The target is the bacterial chaperone NapD.

Target sequence: MNTFREDQNWYVCSLVVQAKPAKLPQVKADILTIPHAEIHGEKAEEGKLVVTLESDHQLALADLIDKLKEINGVIVVSLISNYLDEK

Starting minibinder sequence: SPERRIREIQIAPDSNGVQVITLPYEDEGSEVIKIKVGPLHKIEVKVRRDEKGRIHLVIIDESGKEFYKIFPDSDAARTYIISLLKALLMLQ

Computed backbone of the complex, before any changes:
């Protein structure tokens, strides 16, 4: 369940995370330690994951993306799209 | 599907499985939409509008895992769905 706030902006982005396939289980576990992070799809043989991140502050979202990049086993984090729930 | 009065959320259709999605009805009705995302992924989306106009979205992946979202309106829900579909297509 993600936070909904009627009087505040809500930022969401969708990303493809490329990881070493052998490290994928650990990478998935590390991703899920990030608040509001979700994994929606996977191509395990290529080490690819579809991940979404959410935040009420745009700069906090950038910090979460940086956290993804720092996970041991992550090779590339590709921003696919972002969206803003503007008030 | 029932011929109900609906507030349509338009996604420009293309040949890649992205469809015109009618997410909310104008009443508190709900709809289950099954979406094929390329050859590798299928997802199921349940959509319900509540009395405050918020859109309740349940995304069900192929393993049956459910992800619940609530959006303030249909535009927010559509934007989220488009973003997710684009990302899943990149797995193809």
């Amino acid at each position: 369940m993600n936070t909904f706030r009627e009087d505040q902006n809500w930022y969401v982005c969708s990303l493809v995370v490329q990881a070493k396939p052998a490290k994928l289980p650990q990478v998935k576990a590390d991703i899920l330690t990030i608040p509001h992070a979700e994994i929606h799809g996977e191509k395990a043989e290529e080490g690819k994951l579809v991940v979404t991140l959410e935040s009420d502050h745009q700069l906090a979202l950038a910090d979460l993306i940086d956290k993804l990049k720092e996970i041991n086993g992550v090779i590339v984090v590709s921003l696919i799209s972002n969206y803003l729930d503007e008030k | 599907s029932p011929e109900r009065r609906i507030r349509e959320i338009q996604i420009a259709p293309d040949s890649n499985g992205v469809q015109v999605i009618t997410l909310p009805y104008e009443d508190e009705g709900s709809e289950v939409i099954k979406i094929k995302v390329g050859p590798l992924h299928k997802i199921e989306v349940k959509v319900r509008r509540d009395e405050k106009g918020r859109i309740h979205l349940v995304i069900i992946d192929e393993s049956g895992k459910e992800f619940y979202k609530i959006f303030p309106d249909s535009d927010a829900a559509r934007t989220y769905i488009i973003s997710l579909l684009k990302a899943l297509l990149m797995l193809q």

Every structure and every effect on binding described here is a computed prediction, not a measurement.

The first candidate is H41A+L88I. In the starting design, which serves as the template, the binder's strand residue His41 grazes target Glu42, and Leu88 in its second helix rests on target Val50. The pair underperforms in silico. No reliable binding pose emerges, and either the shortened side chain or the β-branched isoleucine, which suits helices less well, could be responsible.

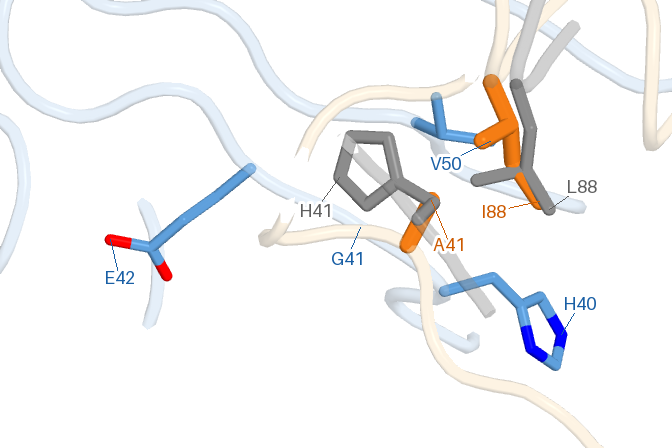
H41A and L88I near target His40, Gly41, Glu42 and Val50, with old side chains gray, new ones orange and target residues blue. Only one of the repeated predictions is pictured each time, with dashes for its possible hydrogen bonds; the text goes by what most predictions agree on, which may be fewer bonds.

Y68F removes the hydroxyl from a binder strand residue that only brushes target Met1 and Asn2. The calculation disfavors it and cannot place the binder with confidence. Such marginal contacts do not explain the loss.

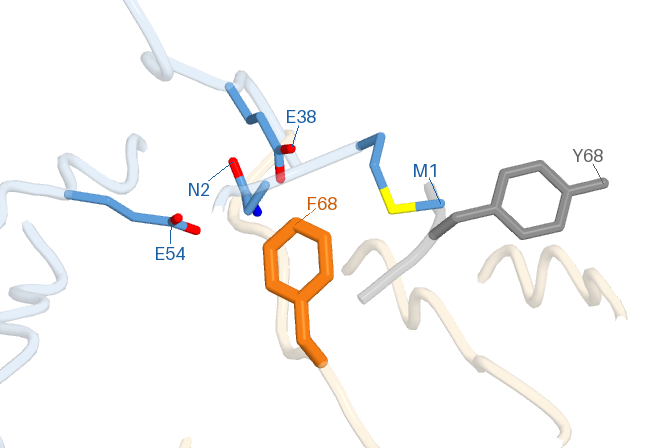
Y68F overlaid on the template's pose, with target Met1, Asn2, Glu38 and Glu54.

V20S alters a position in the binder's first helix that has no stable contact with NapD. This candidate underperforms in silico, and its pose is uncertain. Replacing a hydrophobic group with a hydroxyl may unsettle the binder's own packing.

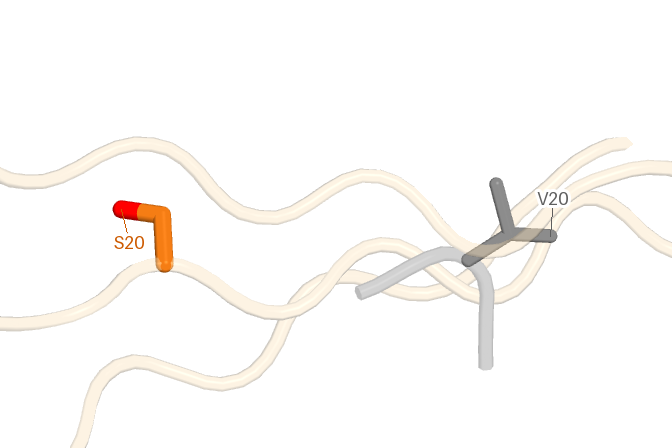
V20S overlaid on the template's pose, with no target residue close enough to draw.

L40H replaces a binder loop leucine that lies against target Lys43. The calculation strongly favors it, and it becomes the template. The new histidine has no lasting target contact, but binder His41 now hydrogen-bonds to the backbone of target Glu42, and the backbone of binder Ser83 bonds to target Ser14. Binder Pro72 leaves target Asp85. The benefit appears indirect, perhaps arising from a loop shape that seats other residues better.

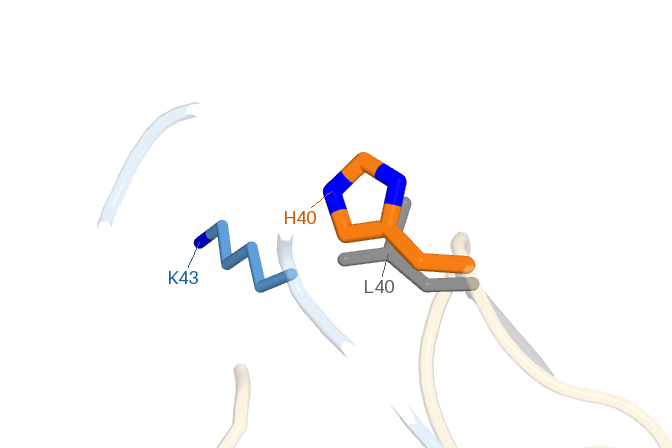
L40H beside target Lys43.

In F71L, the binder gives up a strand aromatic that lightly touches target Phe4. The candidate underperforms by a wide margin in silico, with no dependable pose. So faint a contact hardly accounts for this, and the ring may also support the binder's fold.

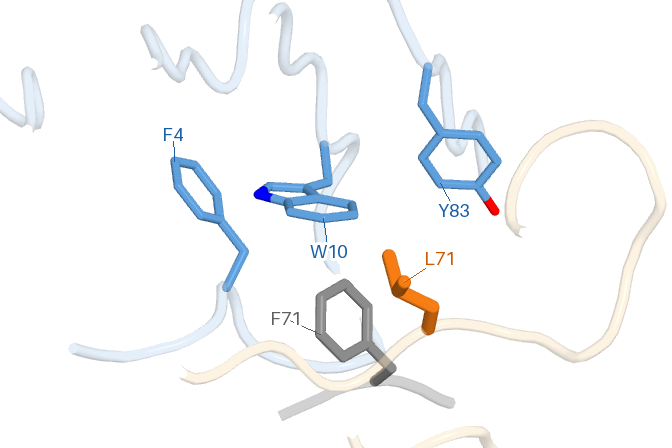
F71L with target Phe4, Trp10 and Tyr83.

H40Y puts a larger ring in place of the binder's loop histidine, which makes no consistent contact with NapD. It is strongly disfavored by the calculation. Tyrosine finds no partner either, and the bond from binder His41 to target Glu42 disappears, again suggesting that this position acts through its surroundings.

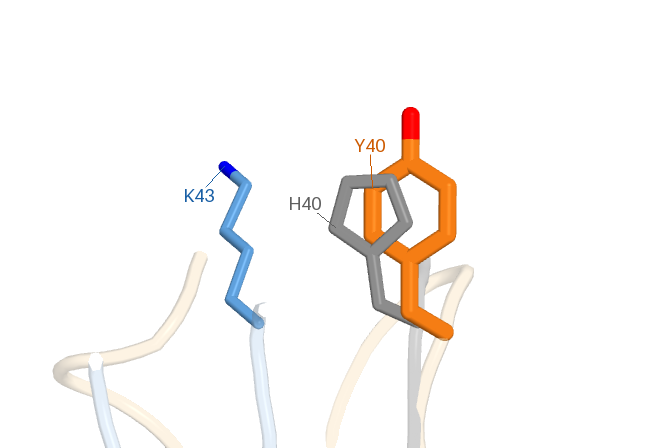
H40Y beside target Lys43.

G38L adds a side chain to the same binder loop, at a glycine that does not steadily touch the target. In silico it underperforms badly, leaving the pose unresolved. Glycine permits backbone angles that are costly for leucine, and the turn may need them.

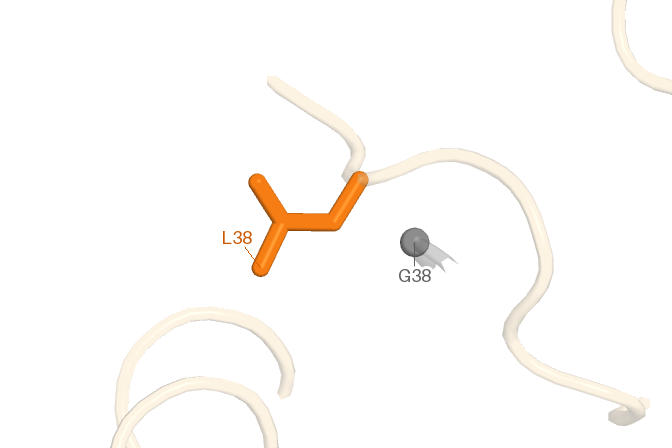
G38L overlaid on the template's pose, with no target residue within drawing range.

The next candidate is H41N+K69Y+A76V+S83H. In the template, His41 bonds to the backbone of target Glu42, Lys69 forms salt bridges with target Glu38 and Glu54, Ala76 meets target Tyr83, and Ser83 bonds to target Ser14. The calculation heavily disfavors the set and yields no trustworthy pose. Removing a positive charge beside two carboxylates is a plausible cause, though the mutations cannot be judged separately.

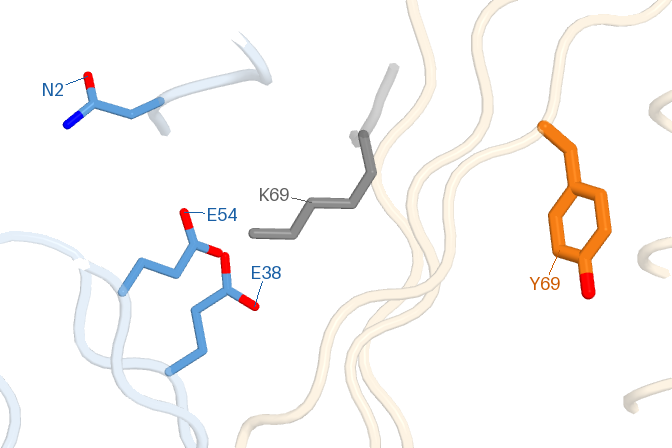
K69Y overlaid on the template's pose, with target Asn2, Glu38 and Glu54.

H40D+K69N+S83E+L91D changes the binder's loop histidine, the salt-bridging Lys69, the hydrogen-bonding Ser83 and Leu91, which nestles against target Gly41, Glu42, Lys48 and Val50 and bonds through its backbone to Lys43. This combination greatly underperforms in silico, and no convincing complex forms. Adding three acids and removing a lysine probably suits a face bearing several glutamates poorly, and aspartate cannot supply leucine's nonpolar surface.

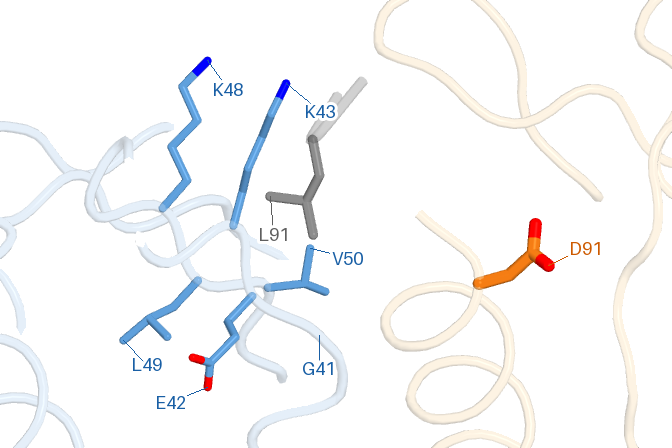
L91D overlaid on the template's pose, with target Gly41, Glu42, Lys43, Lys48, Leu49 and Val50.

H40L+H41R+L88I+M90S restores the binder's original loop leucine and replaces His41, the partner of target Glu42. It also changes Leu88, on target Val50, and Met90, on target Val16 and Ile80. The calculation disfavors it sharply, and the binder's placement is unclear. Undoing L40H could account for much of this, but the other mutations may contribute.

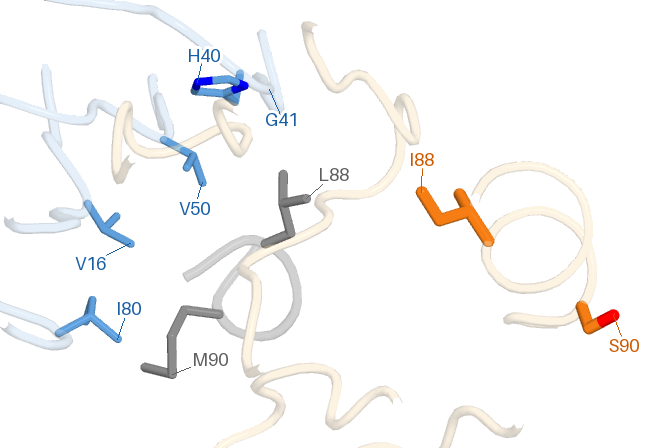
M90S and L88I overlaid on the template's pose, with target Val16, His40, Gly41, Val50 and Ile80.

K42S+S83I alters binder Lys42, a strand residue without a regular target partner, and Ser83, whose side chain and backbone both bond to target Ser14. The candidate outperforms the template in silico and replaces it. Ile83 keeps the backbone bond while covering target Cys13, Ser14, Ser81, Asn82 and Tyr83, whereas Ser42 makes no steady contact. Binder Phe71 settles against target Phe4 and Trp10, and Pro72 reaches target Glu6. The His41 hydrogen bond, the Ala76 contact and a salt bridge from binder Arg54 to target Glu6 are lost. Broader packing on the target's sheet probably outweighs these losses, although K42S may share the credit.

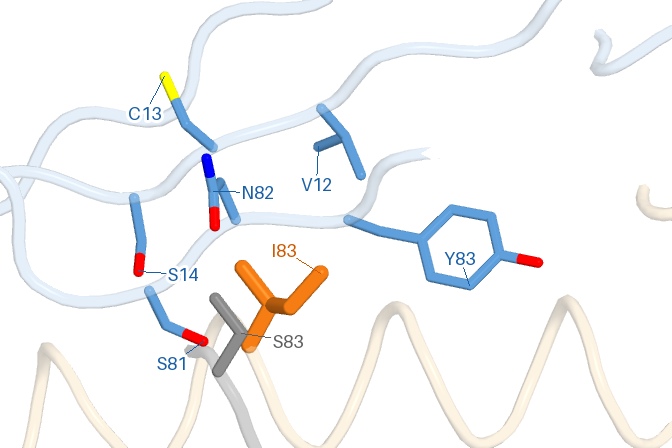
S83I with target Val12, Cys13, Ser14, Ser81, Asn82 and Tyr83.

Y25K+H40N+Y68F+M90E combines three binder positions that now lack stable target contacts with Met90, which lies on target Val16 and Ile80. The calculation favors the set, making it the new template. Glu90 retains both contacts, presumably through its methylene groups, and Phe68 skims target Met1. Lys25 and Asn40 have no steady partners. Binder His41 regains its bond to target Glu42, while Pro72 loses target Glu6. The gain cannot be assigned to one mutation, but Y68F, disfavored alone earlier, is tolerated in this setting.

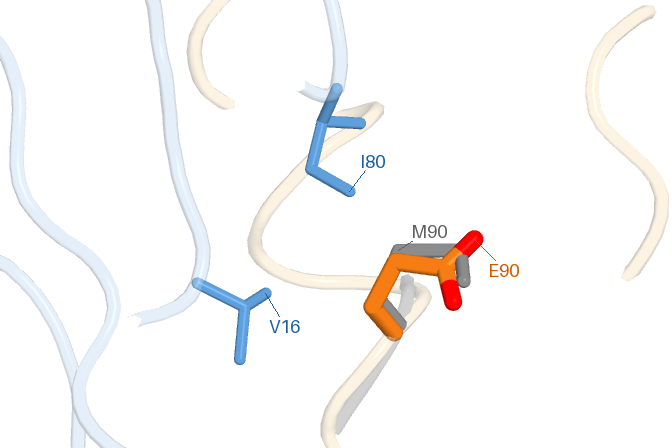
M90E with target Val16 and Ile80.

L88F enlarges the binder side chain resting on target Val50. The result is essentially neutral in silico, so the template stays. Phe88 extends to target His40 and Gly41, while binder Leu91 trades target Gly41 for Val16 and Lys43. Binder Glu90 loses target Val16, and Ile70 picks up target Asn2. The ring seems to redistribute packing without improving it.

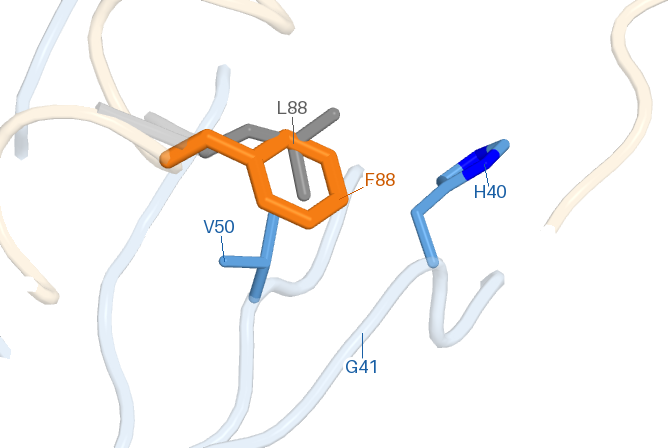
L88F with target His40, Gly41 and Val50.

L91N places an amide where the binder's leucine fits among target Gly41, Glu42, Lys48 and Val50. It is markedly disfavored by the calculation. Asn91 touches only target Val16 and Val50, binder Ala87 loses Val50, and the His41 bond breaks. A new backbone bond from binder Gln92 to target Lys43 does not compensate. This site probably needs a hydrophobic side chain to cover valine and the nonpolar stems of the charged residues.

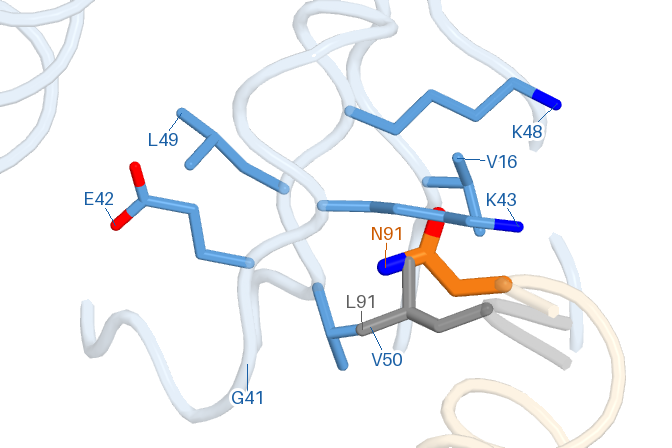
L91N with target Val16, Gly41, Glu42, Lys43, Lys48, Leu49 and Val50.

Y80F concerns a tyrosine in the binder's second helix that leans on target Trp10 and Val12 and hydrogen-bonds to Glu38. The calculation finds little difference, and tyrosine is retained. Phe80 keeps both packing partners and adds target Thr52, while binder Thr79 reaches target Trp10. The hydroxyl appears dispensable, perhaps because the added packing offsets its bond.

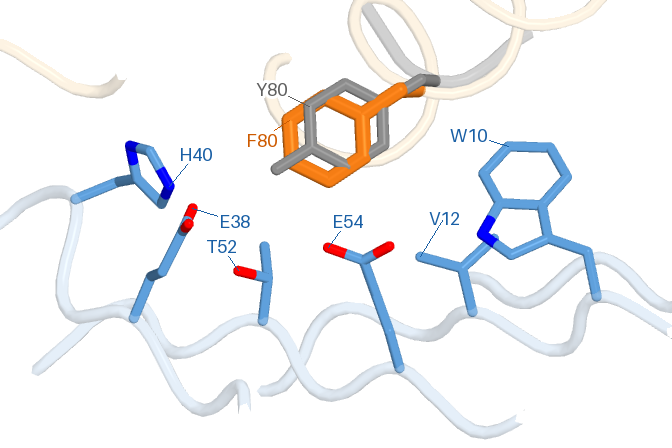
Y80F with target Trp10, Val12, Glu38, His40, Thr52 and Glu54.

H41D+F71Y+L91F+Q92N changes the binder's partner for the target Glu42 backbone, the ring on target Trp10, the leucine beside target Val50, and a terminal glutamine that barely reaches target Lys43. The candidate underperforms in silico. Tyr71 adds a hydrogen bond to target Glu54, Phe91 spreads onto target Val16, Lys43 and Leu49, and binder Ile70 gains a backbone bond with target Asn2. Asn92 still only brushes target Lys43. However, Asp41 loses its partner, and binder Pro72, Ala87 and Glu90 lose target Phe4, Val50 and Val16, respectively. The larger ring at 91 may displace its neighbors, or the acid may repel target Glu42; neither effect is isolated.

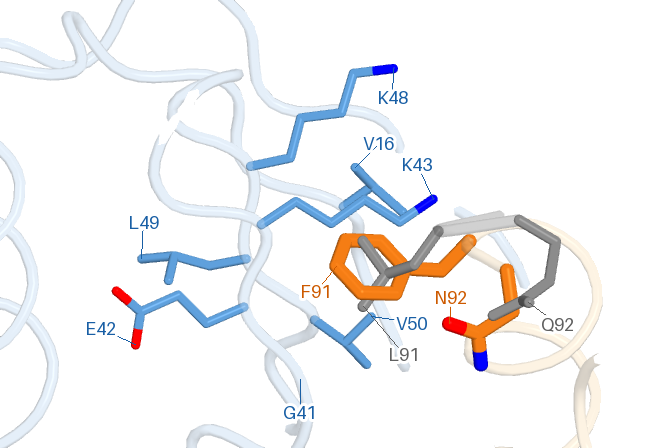
L91F and Q92N with target Val16, Gly41, Glu42, Lys43, Lys48, Leu49 and Val50.

The best design is therefore the template produced by Y25K+H40N+Y68F+M90E. Relative to the start it carries Y25K+L40N+K42S+Y68F+S83I+M90E, and it far outperforms that design in silico, with a confidently predicted interface.

Final sequence: SPERRIREIQIAPDSNGVQVITLPKEDEGSEVIKIKVGPNHSIEVKVRRDEKGRIHLVIIDESGKEFFKIFPDSDAARTYIIILLKALLELQ

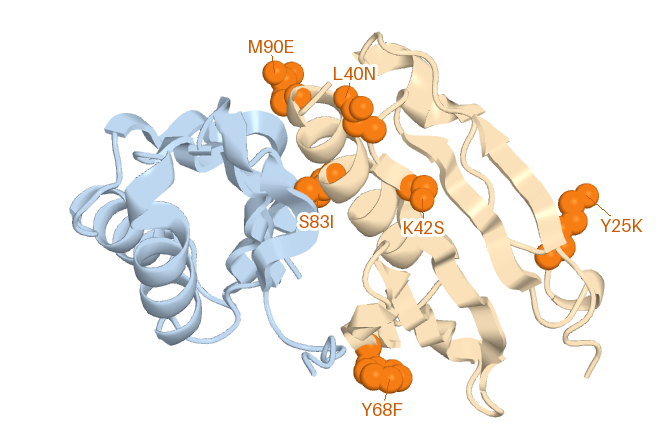
The final complex, with NapD pale blue, the binder pale orange and side chains that differ from the start shown as orange spheres.

Against NapD, the predictions favor a binder helix that lays nonpolar surface across the target's sheet. This means an aromatic ring at binder position 80 over target Trp10 and Val12, isoleucine at 83 by target Ser14 and Tyr83, and Ala87, Leu88 and Leu91 around target Val50. Phenylalanine serves about equally well at 80 and 88, and position 90 accepts glutamate over target Val16 and Ile80. On the adjoining binder strand, the favored design keeps Lys69 between target Glu38 and Glu54, a backbone bond from Ile70 to target Phe4, and Phe71 on target Trp10.

In the binder's loop, the calculations favor glycine at 38 and a compact polar residue, histidine or asparagine, at 40. They argue against leucine or tyrosine at 40, serine at 20, leucine at 71, a small polar residue at 91, and combinations that discard Lys69. Extra contacts alone do not ensure better predicted binding, especially when neighboring residues lose theirs.